The starting design was a 113-residue nanobody set against a bacterial anti-sigma factor antagonist, with its framework along a target strand and its CDR loops over a neighbouring helix. All structures and outcomes described here were predicted computationally, and none was tested experimentally.

Target sequence: MENKLKVKVSLIDDKICVLTIFGELTIFSNDFDLFVKEVNAYMKMGIFRFILDLTNLNYIDSSGIGVIIRLATNASKHNTKIITICNNAQVLRIFSVSNIDKILKFVKSVNEGLEFYNNDQGVSQ

Starting nanobody: DVQLQASGGGSVQAGGSLRLSCVASQNVSDFKLLGWYRQVPGSQRERVALILGEFIRYAGSVEGRFTISRDNAKNSIYLQMNNLKPEDSAVYYCRAYRKPFYWGQGTQVTVSS

Co-folded model of the target and the binder:
Amino acid sequence: MENKLKVKVSLIDDKICVLTIFGELTIFSNDFDLFVKEVNAYMKMGIFRFILDLTNLNYIDSSGIGVIIRLATNASKHNTKIITICNNAQVLRIFSVSNIDKILKFVKSVNEGLEFYNNDQGVSQ
Amino acid sequence: DVQLQASGGGSVQAGGSLRLSCVASQNVSDFKLLGWYRQVPGSQRERVALILGEFIRYAGSVEGRFTISRDNAKNSIYLQMNNLKPEDSAVYYCRAYRKPFYWGQGTQVTVSS
């Protein structure tokens, strides 16, 4: 299916999780339940720094928004923010109508997100 | 304190199969995460297949072709890789979580067209 949910997951230094999301993130997406379970497992393991690369995300519903809110709330409890890469006008409009854009940090690339987290914590050697 | 030793990589023609093994130095039955990641030069390690408690998660690009399994008696996890494609060429790392995370040394998989 041309808008089938696909998620790449990368872990950086065991502290930062990059989620690259393709297609549609909705309650009806084939992989939605397993995606939620995986994300919840990472949060339970102490991961709170997430970079959401939504460059190839075509649509998101209220269930997908709920996942992002959960990630953002978890990050806020650890005095930081989740990072979002998104330039799709329809998805950004959904974020704006849902007021979720106010709790996200937007950057242009994954490297900018990594720089944000590195500067936010300082250099710990 | 937990050491992971990955093996089973090698060179194979497209359409071929390989089986990766990862042996842990300690009991693997209580890990909350066990699985495989892969990395090509210049990129981050990408999730391939995981056992997360009671469920298994695959990257979409390998679903239906790869199978992860665990043998608790041998403290081992495996990745059976079938119908290999050149895009699967990478260093494969086994991974475990029982605070903290543990990585194995990588094993190279090279798939030629």

Numbering is sequential along each chain, without an antibody numbering scheme. In the framework, binder Q44, R45 and R47 followed the target strand from V7 to I12. R47 also formed a salt bridge with target E38, and binder Y37 hydrogen-bonded to target Y42. In CDR2, L52 and F55 rested on target E38 and K37, respectively, while R57 paired with target D31 and E38. Binder L33 in CDR1 joined Y97 and F101 in CDR3 around target M45, and binder R95 paired with target D14. This design served as the first lead.

## Mutant 1: K32Q

The binder was changed by K32Q, with no net effect on predicted binding. Both lysine and glutamine at this CDR1 position only grazed target M45, so the positive charge appeared to contribute little. K32 was retained.

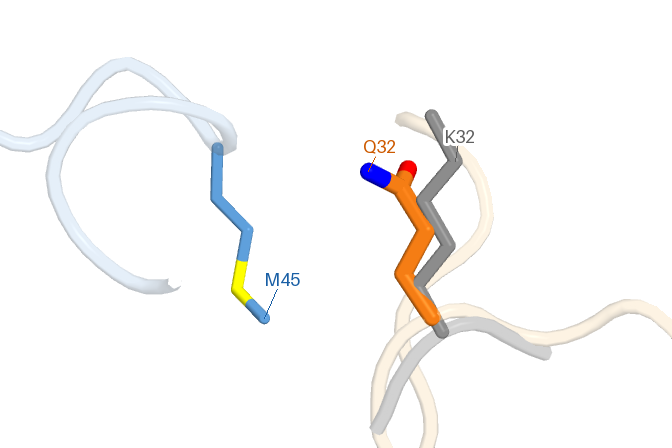
K32Q is shown near target M45, with the old side chain in gray, the new one in orange and target residues in blue. These views use one predicted model apiece and draw its polar contacts as dashes; the description keeps to bonds found in a majority of the models.

## Mutant 2: L33Y, F101H

Given L33Y and F101H, the mutant was expected to surpass the current lead in binding. In CDR1, the larger tyrosine kept leucine's contact with target M45 and also reached A41. In CDR3, histidine stayed against target D14 and M45 but gave up L11. Binder R45 gained a backbone hydrogen bond with target L11, and binder W103 settled against D14. This comparison could not divide the credit between the mutations, and both were carried forward.

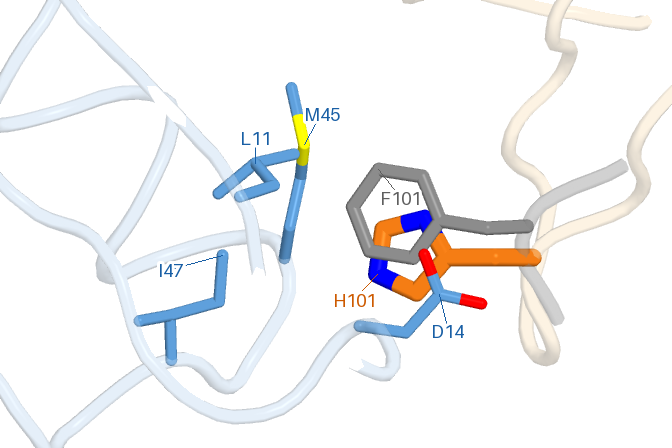
F101H is shown with target L11, D14, M45 and I47.

## Mutant 3: Y33N, L50F

The combination of Y33N and L50F was predicted to bind far more loosely than the current lead, and could not be placed reliably on the target. Asparagine removed the ring that had covered target A41 and M45, while phenylalanine added bulk where CDR2 had only brushed E38 and Y42. Either could have been responsible, and neither was kept.

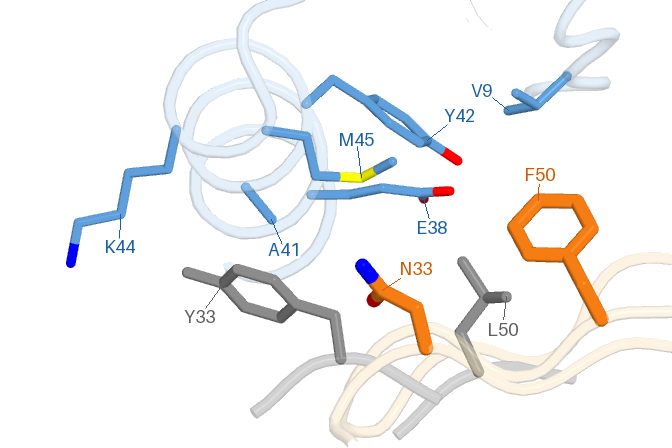
Y33N and L50F are shown with target V9, E38, A41, Y42, K44 and M45.

## Mutant 4: L50F, L52G

Relative to the current lead, L50F with L52G was expected to bind far worse. F50 reached target Y42 and M45, but glycine gave up the contacts that L52 had made with target E38 and A41. The nanobody moved: binder R45 exchanged its backbone partner from target L11 to D13, and binder R47 lost its hydrogen bond to V7. The new aromatic contacts apparently did not offset these disturbances, and the pair was dropped.

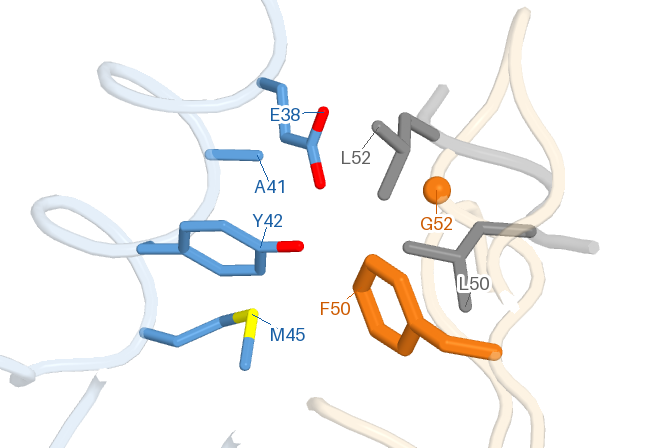
L50F and L52G are shown with target E38, A41, Y42 and M45.

## Mutant 5: Y33R, Y97L

Carrying Y33R and Y97L, the binder was predicted to bind far worse than the current lead, and its position was uncertain. Both tyrosines had lain against target M45, and Y97 had also hydrogen-bonded to its backbone. Arginine may have suited this nonpolar patch poorly, particularly with target K44 nearby, but its effect was not isolated. The lead was unchanged.

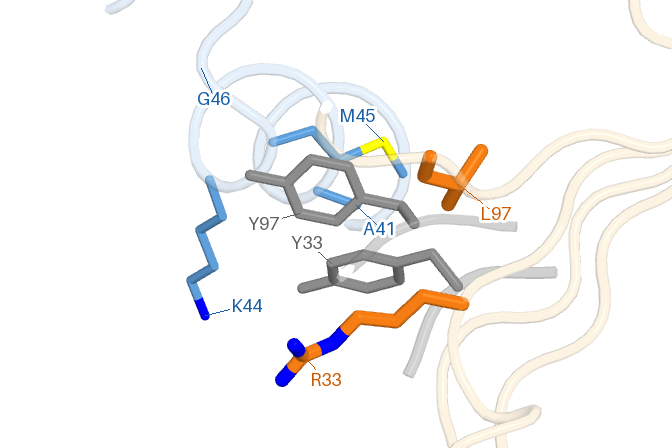
Y97L and Y33R are shown with target A41, K44, M45 and G46, with the mutant overlaid on the earlier design's pose.

## Mutant 6: Y33F, L52K

The binder was changed by Y33F and L52K, and a large impairment of binding was predicted. No dependable complex emerged. Phenylalanine removed only the hydroxyl of Y33, whereas lysine put a charge where L52 had met target E38 and A41. The latter was the larger chemical change, though not a demonstrated cause. Both were discarded.

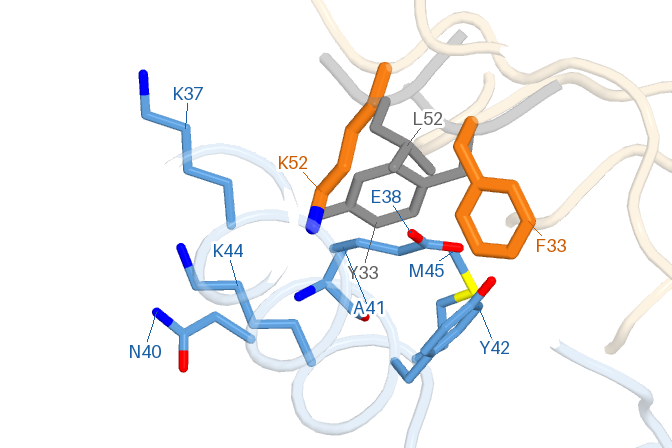
L52K and Y33F are shown with target K37, E38, N40, A41, Y42, K44 and M45, with the mutant overlaid on the earlier design's pose.

## Mutant 7: K32R

Given K32R, the mutant was expected to fall far short of the current lead in binding, and it lacked a well-defined placement. K32 had made no consistent contact with the target in the lead, and arginine preserved its charge, so the contacts did not explain the result. Lysine stayed.

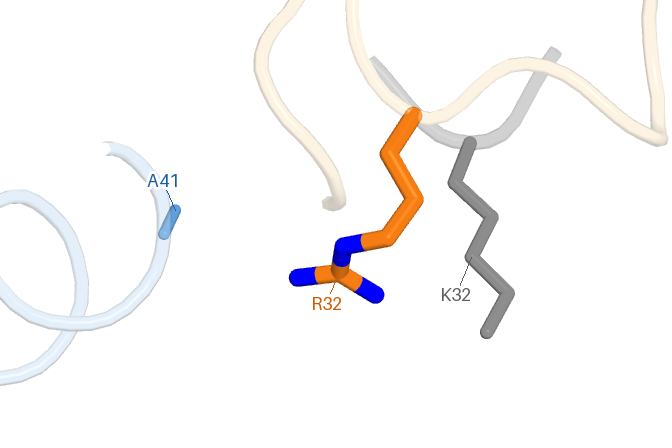
K32R is shown with target A41.

## Mutant 8: H101F

The reversion H101F was predicted to bind more loosely than the current lead. Histidine had touched both target D14 and M45, whereas phenylalanine touched only M45. In this background, with binder R95 also engaging D14, a polar ring seemed to fit better beside the aspartate. H101 was kept.

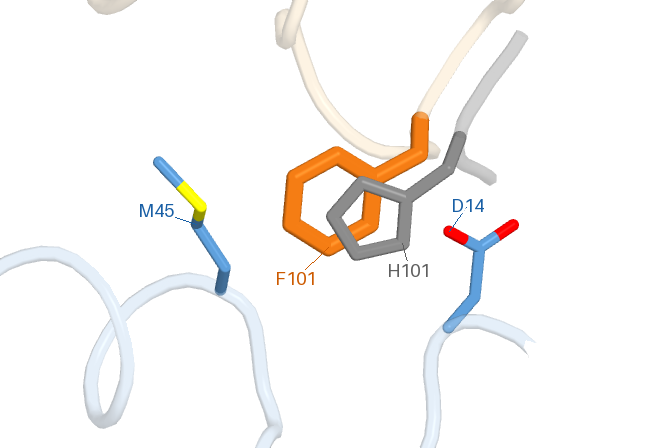
H101F is shown with target D14 and M45.

## Mutant 9: F55W, Y97N

Relative to the current lead, F55W with Y97N was expected to bind far worse, and no trustworthy arrangement was found. Tryptophan enlarged the CDR2 ring that had rested on target L34 and K37. Asparagine left a short, polar side chain where Y97 had covered target M45. Crowding or lost nonpolar contact could each have contributed, and neither mutation advanced.

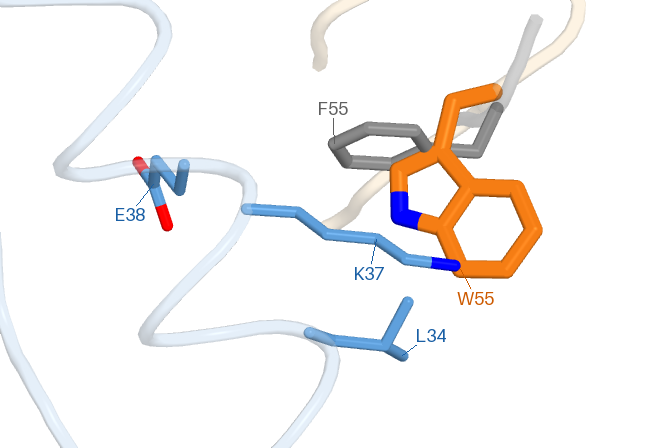
F55W is shown with target L34, K37 and E38, with the mutant overlaid on the earlier design's pose.

## Mutant 10: L50P, L52F, R57K

Carrying L50P, L52F and R57K, the binder was predicted to bind far worse than the current lead. P50 only skimmed target Y42, while F52 extended leucine's contacts to target Y42 and M45. K57 kept the salt bridge to target D31 but lost the one to E38, along with the contact with L34. Lysine's less extensive pairing, or backbone strain from proline, may have outweighed the added aromatic surface. The set was rejected.

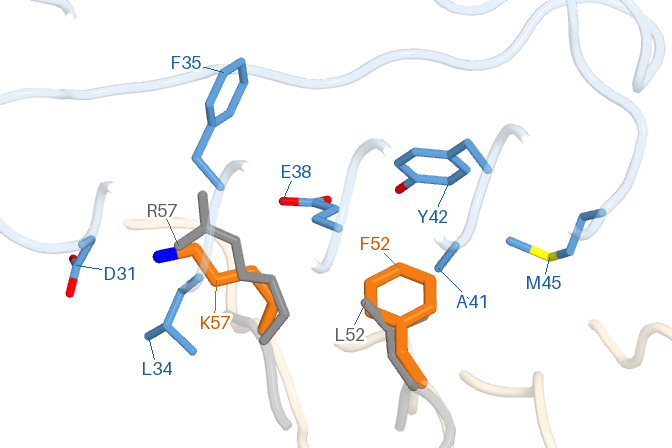
R57K and L52F are shown with target D31, L34, F35, E38, A41, Y42 and M45.

## Mutant 11: Y33I, R57E

The binder was changed by Y33I and R57E, which greatly impaired predicted binding and left its placement unresolved. Glutamate reversed the charge that had paired with target D31 and E38, making repulsion a plausible cause. Isoleucine also removed the ring over target A41 and M45. Neither was retained.

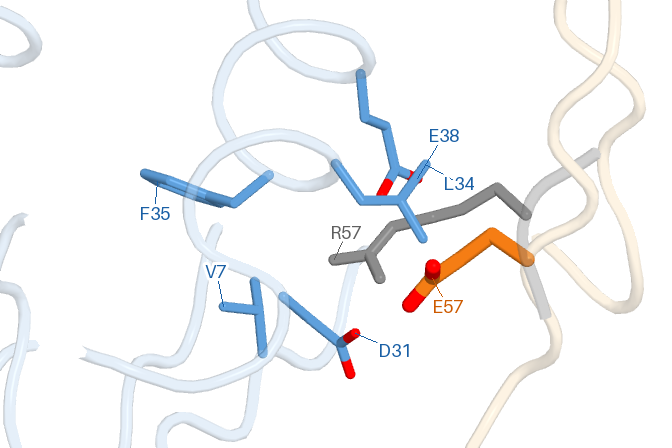
R57E is shown with target V7, D31, L34, F35 and E38.

## Mutant 12: L52G, Y97N

Given L52G and Y97N, the mutant was expected to fall far short of the current lead in binding. Its orientation could not be established. Both mutations stripped away side-chain surface that had covered the target helix, at E38 and A41 for L52 and at M45 for Y97, which may have left too little to hold it. The lead stood.

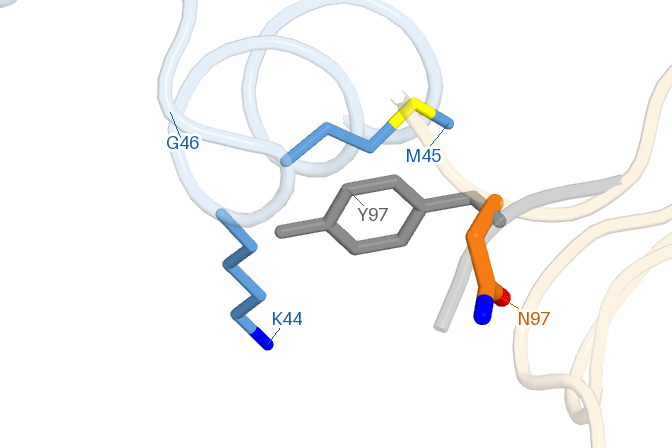
Y97N is shown with target K44, M45 and G46, with the mutant overlaid on the earlier design's pose.

## Mutant 13: L50I, R95I, Y97L

The combination of L50I, R95I and Y97L was predicted to bind more tightly than the current lead. I50 made firmer contact with target E38. I95 traded the salt bridge with target D14 for contact with M45, and L97 lost the hydrogen bond to the M45 backbone but covered both A41 and M45. Binder Y33 gained contact and a hydrogen bond with target Y42, and binder R47 pressed against E38.

Nonpolar coverage of the helix appeared to be worth more than the polar bonds given up, although no mutation was isolated. The result also showed that Y97L, present in mutant 5, was tolerated in different company. All three were carried forward.

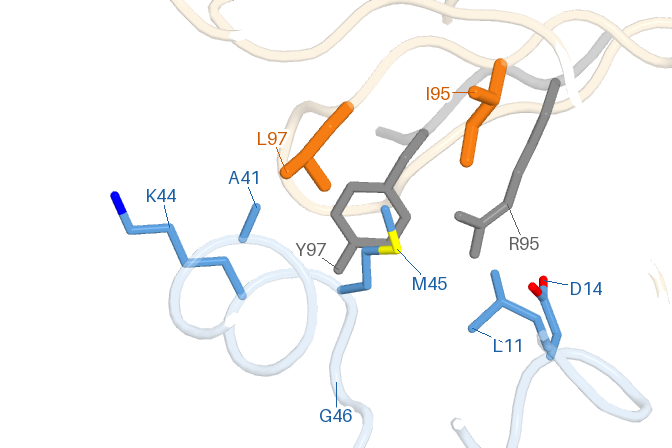
Y97L and R95I are shown with target L11, D14, A41, K44, M45 and G46.

## Mutant 14: Y33W, R57E, H101L

Relative to the current lead, the mutant with Y33W, R57E and H101L was expected to bind far worse. W33 touched target A41 and K44 but lost Y42 and M45. L101 remained against target D14 and M45 without histidine's hydrogen bond to D14. E57 replaced the salt bridges with a negative charge facing target D31 and E38, supporting the repulsion inferred for mutant 11. None was kept.

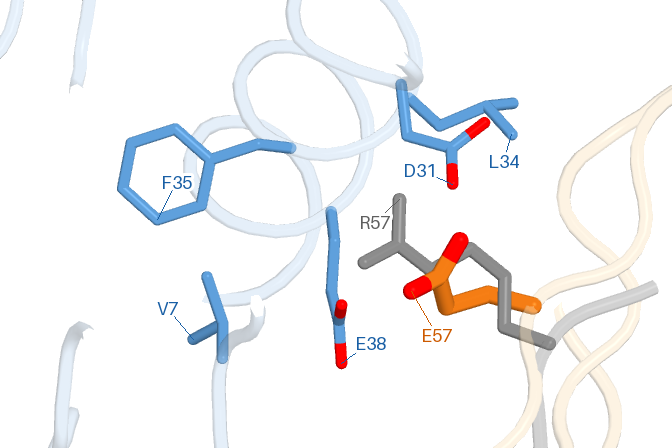
R57E is shown with target V7, D31, L34, F35 and E38.

## Mutant 15: L52I

Carrying L52I, the binder was predicted to bind worse than the current lead. Isoleucine touched target K37 and E38 just as leucine had, but binder Y33 no longer rested on target Y42 and M45, nor R47 on E38. Branching nearer the backbone may have altered how the loops sat on the helix. L52 was retained.

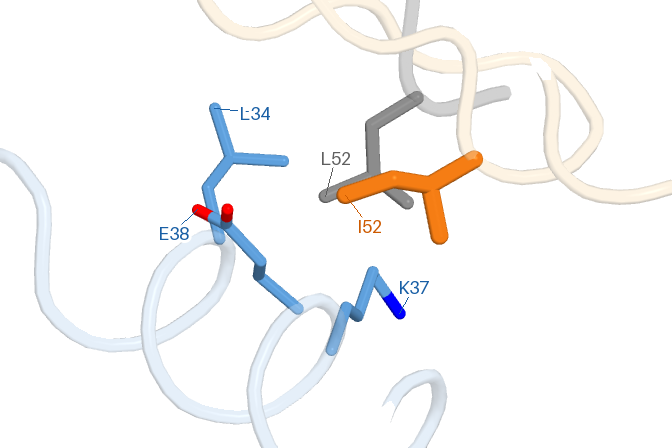
L52I is shown with target L34, K37 and E38.

## Mutant 16: H101F

The binder was changed by H101F, and enhanced binding was predicted. Phenylalanine gave up histidine's hydrogen bond to target D14 but lay against L11, D14, M45 and I47. Binder K99 gained a hydrogen bond to the backbone of target K44, and binder R57 reached F35. Against these gains, binder Y33 lost target Y42, R47 lost some contact with E38, and K32 approached the similarly charged target K44.

The same mutation had been unfavorable in mutant 8, before positions 50, 95 and 97 changed. Replacing R95 and Y97 with aliphatic residues may have let the ring settle into the target's hydrophobic patch. This mutant became the current lead.

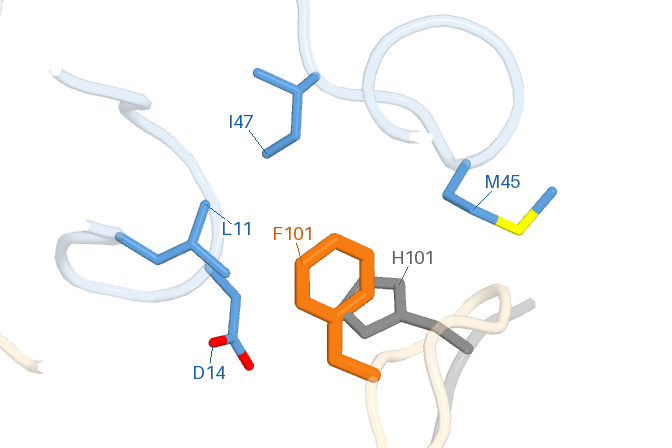
H101F is shown with target L11, D14, M45 and I47.

## Mutant 17: Y33V

Given Y33V, the mutant was expected to fall short of the current lead in binding. Tyrosine had covered target A41 and M45, whereas valine scarcely reached A41. Binder K32 gained contact with A41, and R47 and I50 with target E38, but the contacts of binder R57 with F35 and K99 with K44 disappeared. Valine was probably too short for this position, and Y33 stayed.

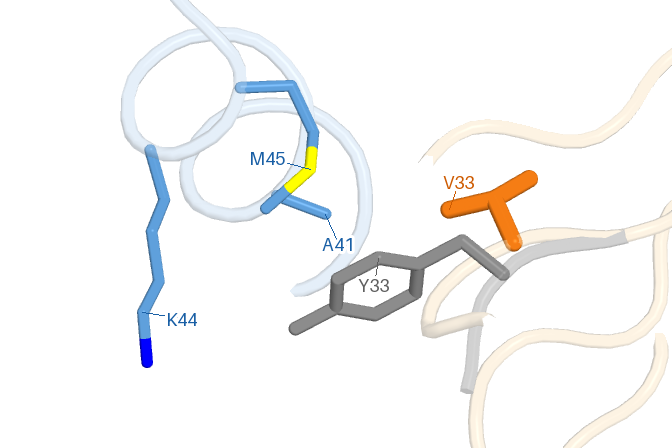
Y33V is shown with target A41, K44 and M45.

## Mutant 18: F55Q

The F55Q mutant was about level with the current lead in predicted binding. Glutamine kept the contact with target L34 but not K37, and binder K99 lost its hydrogen bond to target K44. An aromatic ring therefore seemed dispensable at position 55. The lead was left unchanged.

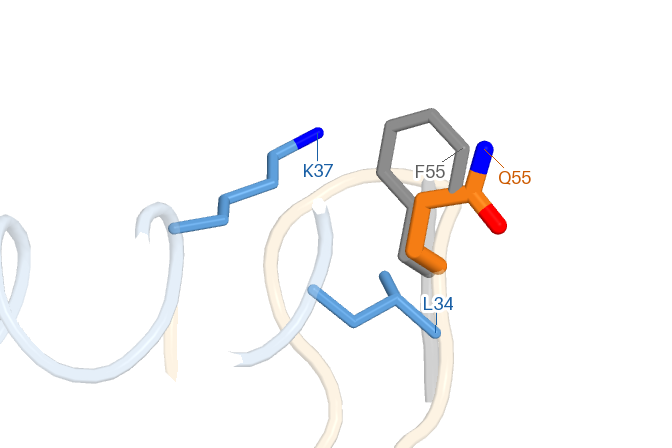
F55Q is shown with target L34 and K37.

## Final design

Mutant 16 was the best design overall. It differed from the start by L33Y, L50I, R95I and Y97L, with F101 restored. It was predicted to bind far better than the starting design, and its interface was modelled with confidence.

Final nanobody: DVQLQASGGGSVQAGGSLRLSCVASQNVSDFKYLGWYRQVPGSQRERVAIILGEFIRYAGSVEGRFTISRDNAKNSIYLQMNNLKPEDSAVYYCIALRKPFYWGQGTQVTVSS

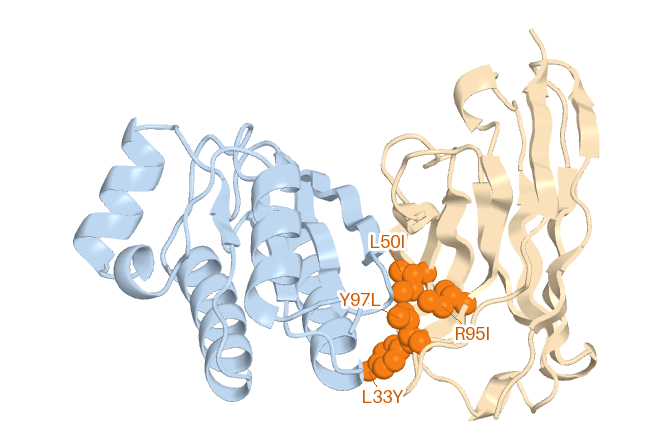
The final complex is shown with the target in pale blue, the binder in pale orange and the side chains that differ from the start as orange spheres.

## What the predictions favored

The predictions favored nonpolar coverage around target M45. Binder Y33 spanned A41 and M45, L97 met Y42, and F101 lay among L11, D14, M45 and I47. Isoleucines at binder positions 50 and 95 belonged to this solution, although neither kept a clear contact in the final model. Phenylalanine at 101 was preferred to histidine only once I50, I95 and L97 were present.

The acidic target residues D31 and E38 favored arginine at binder position 57, with leucine at 52 against K37 and E38. The unmutated framework supplied the rest: R45 and R47 formed backbone hydrogen bonds with the target strand, R47 paired with E38, Y37 bonded to Y42, and W103 bonded to D14. Binder positions 32 and 55 each tolerated glutamine without predicted gain.

The clearest changes to avoid, each unfavorable on its own, were Y33V, L52I and the unexplained K32R. Glutamate at 57, glycine at 52, phenylalanine at 50 and asparagine at 97 recurred in mutants with far worse predicted binding, though always alongside other mutations.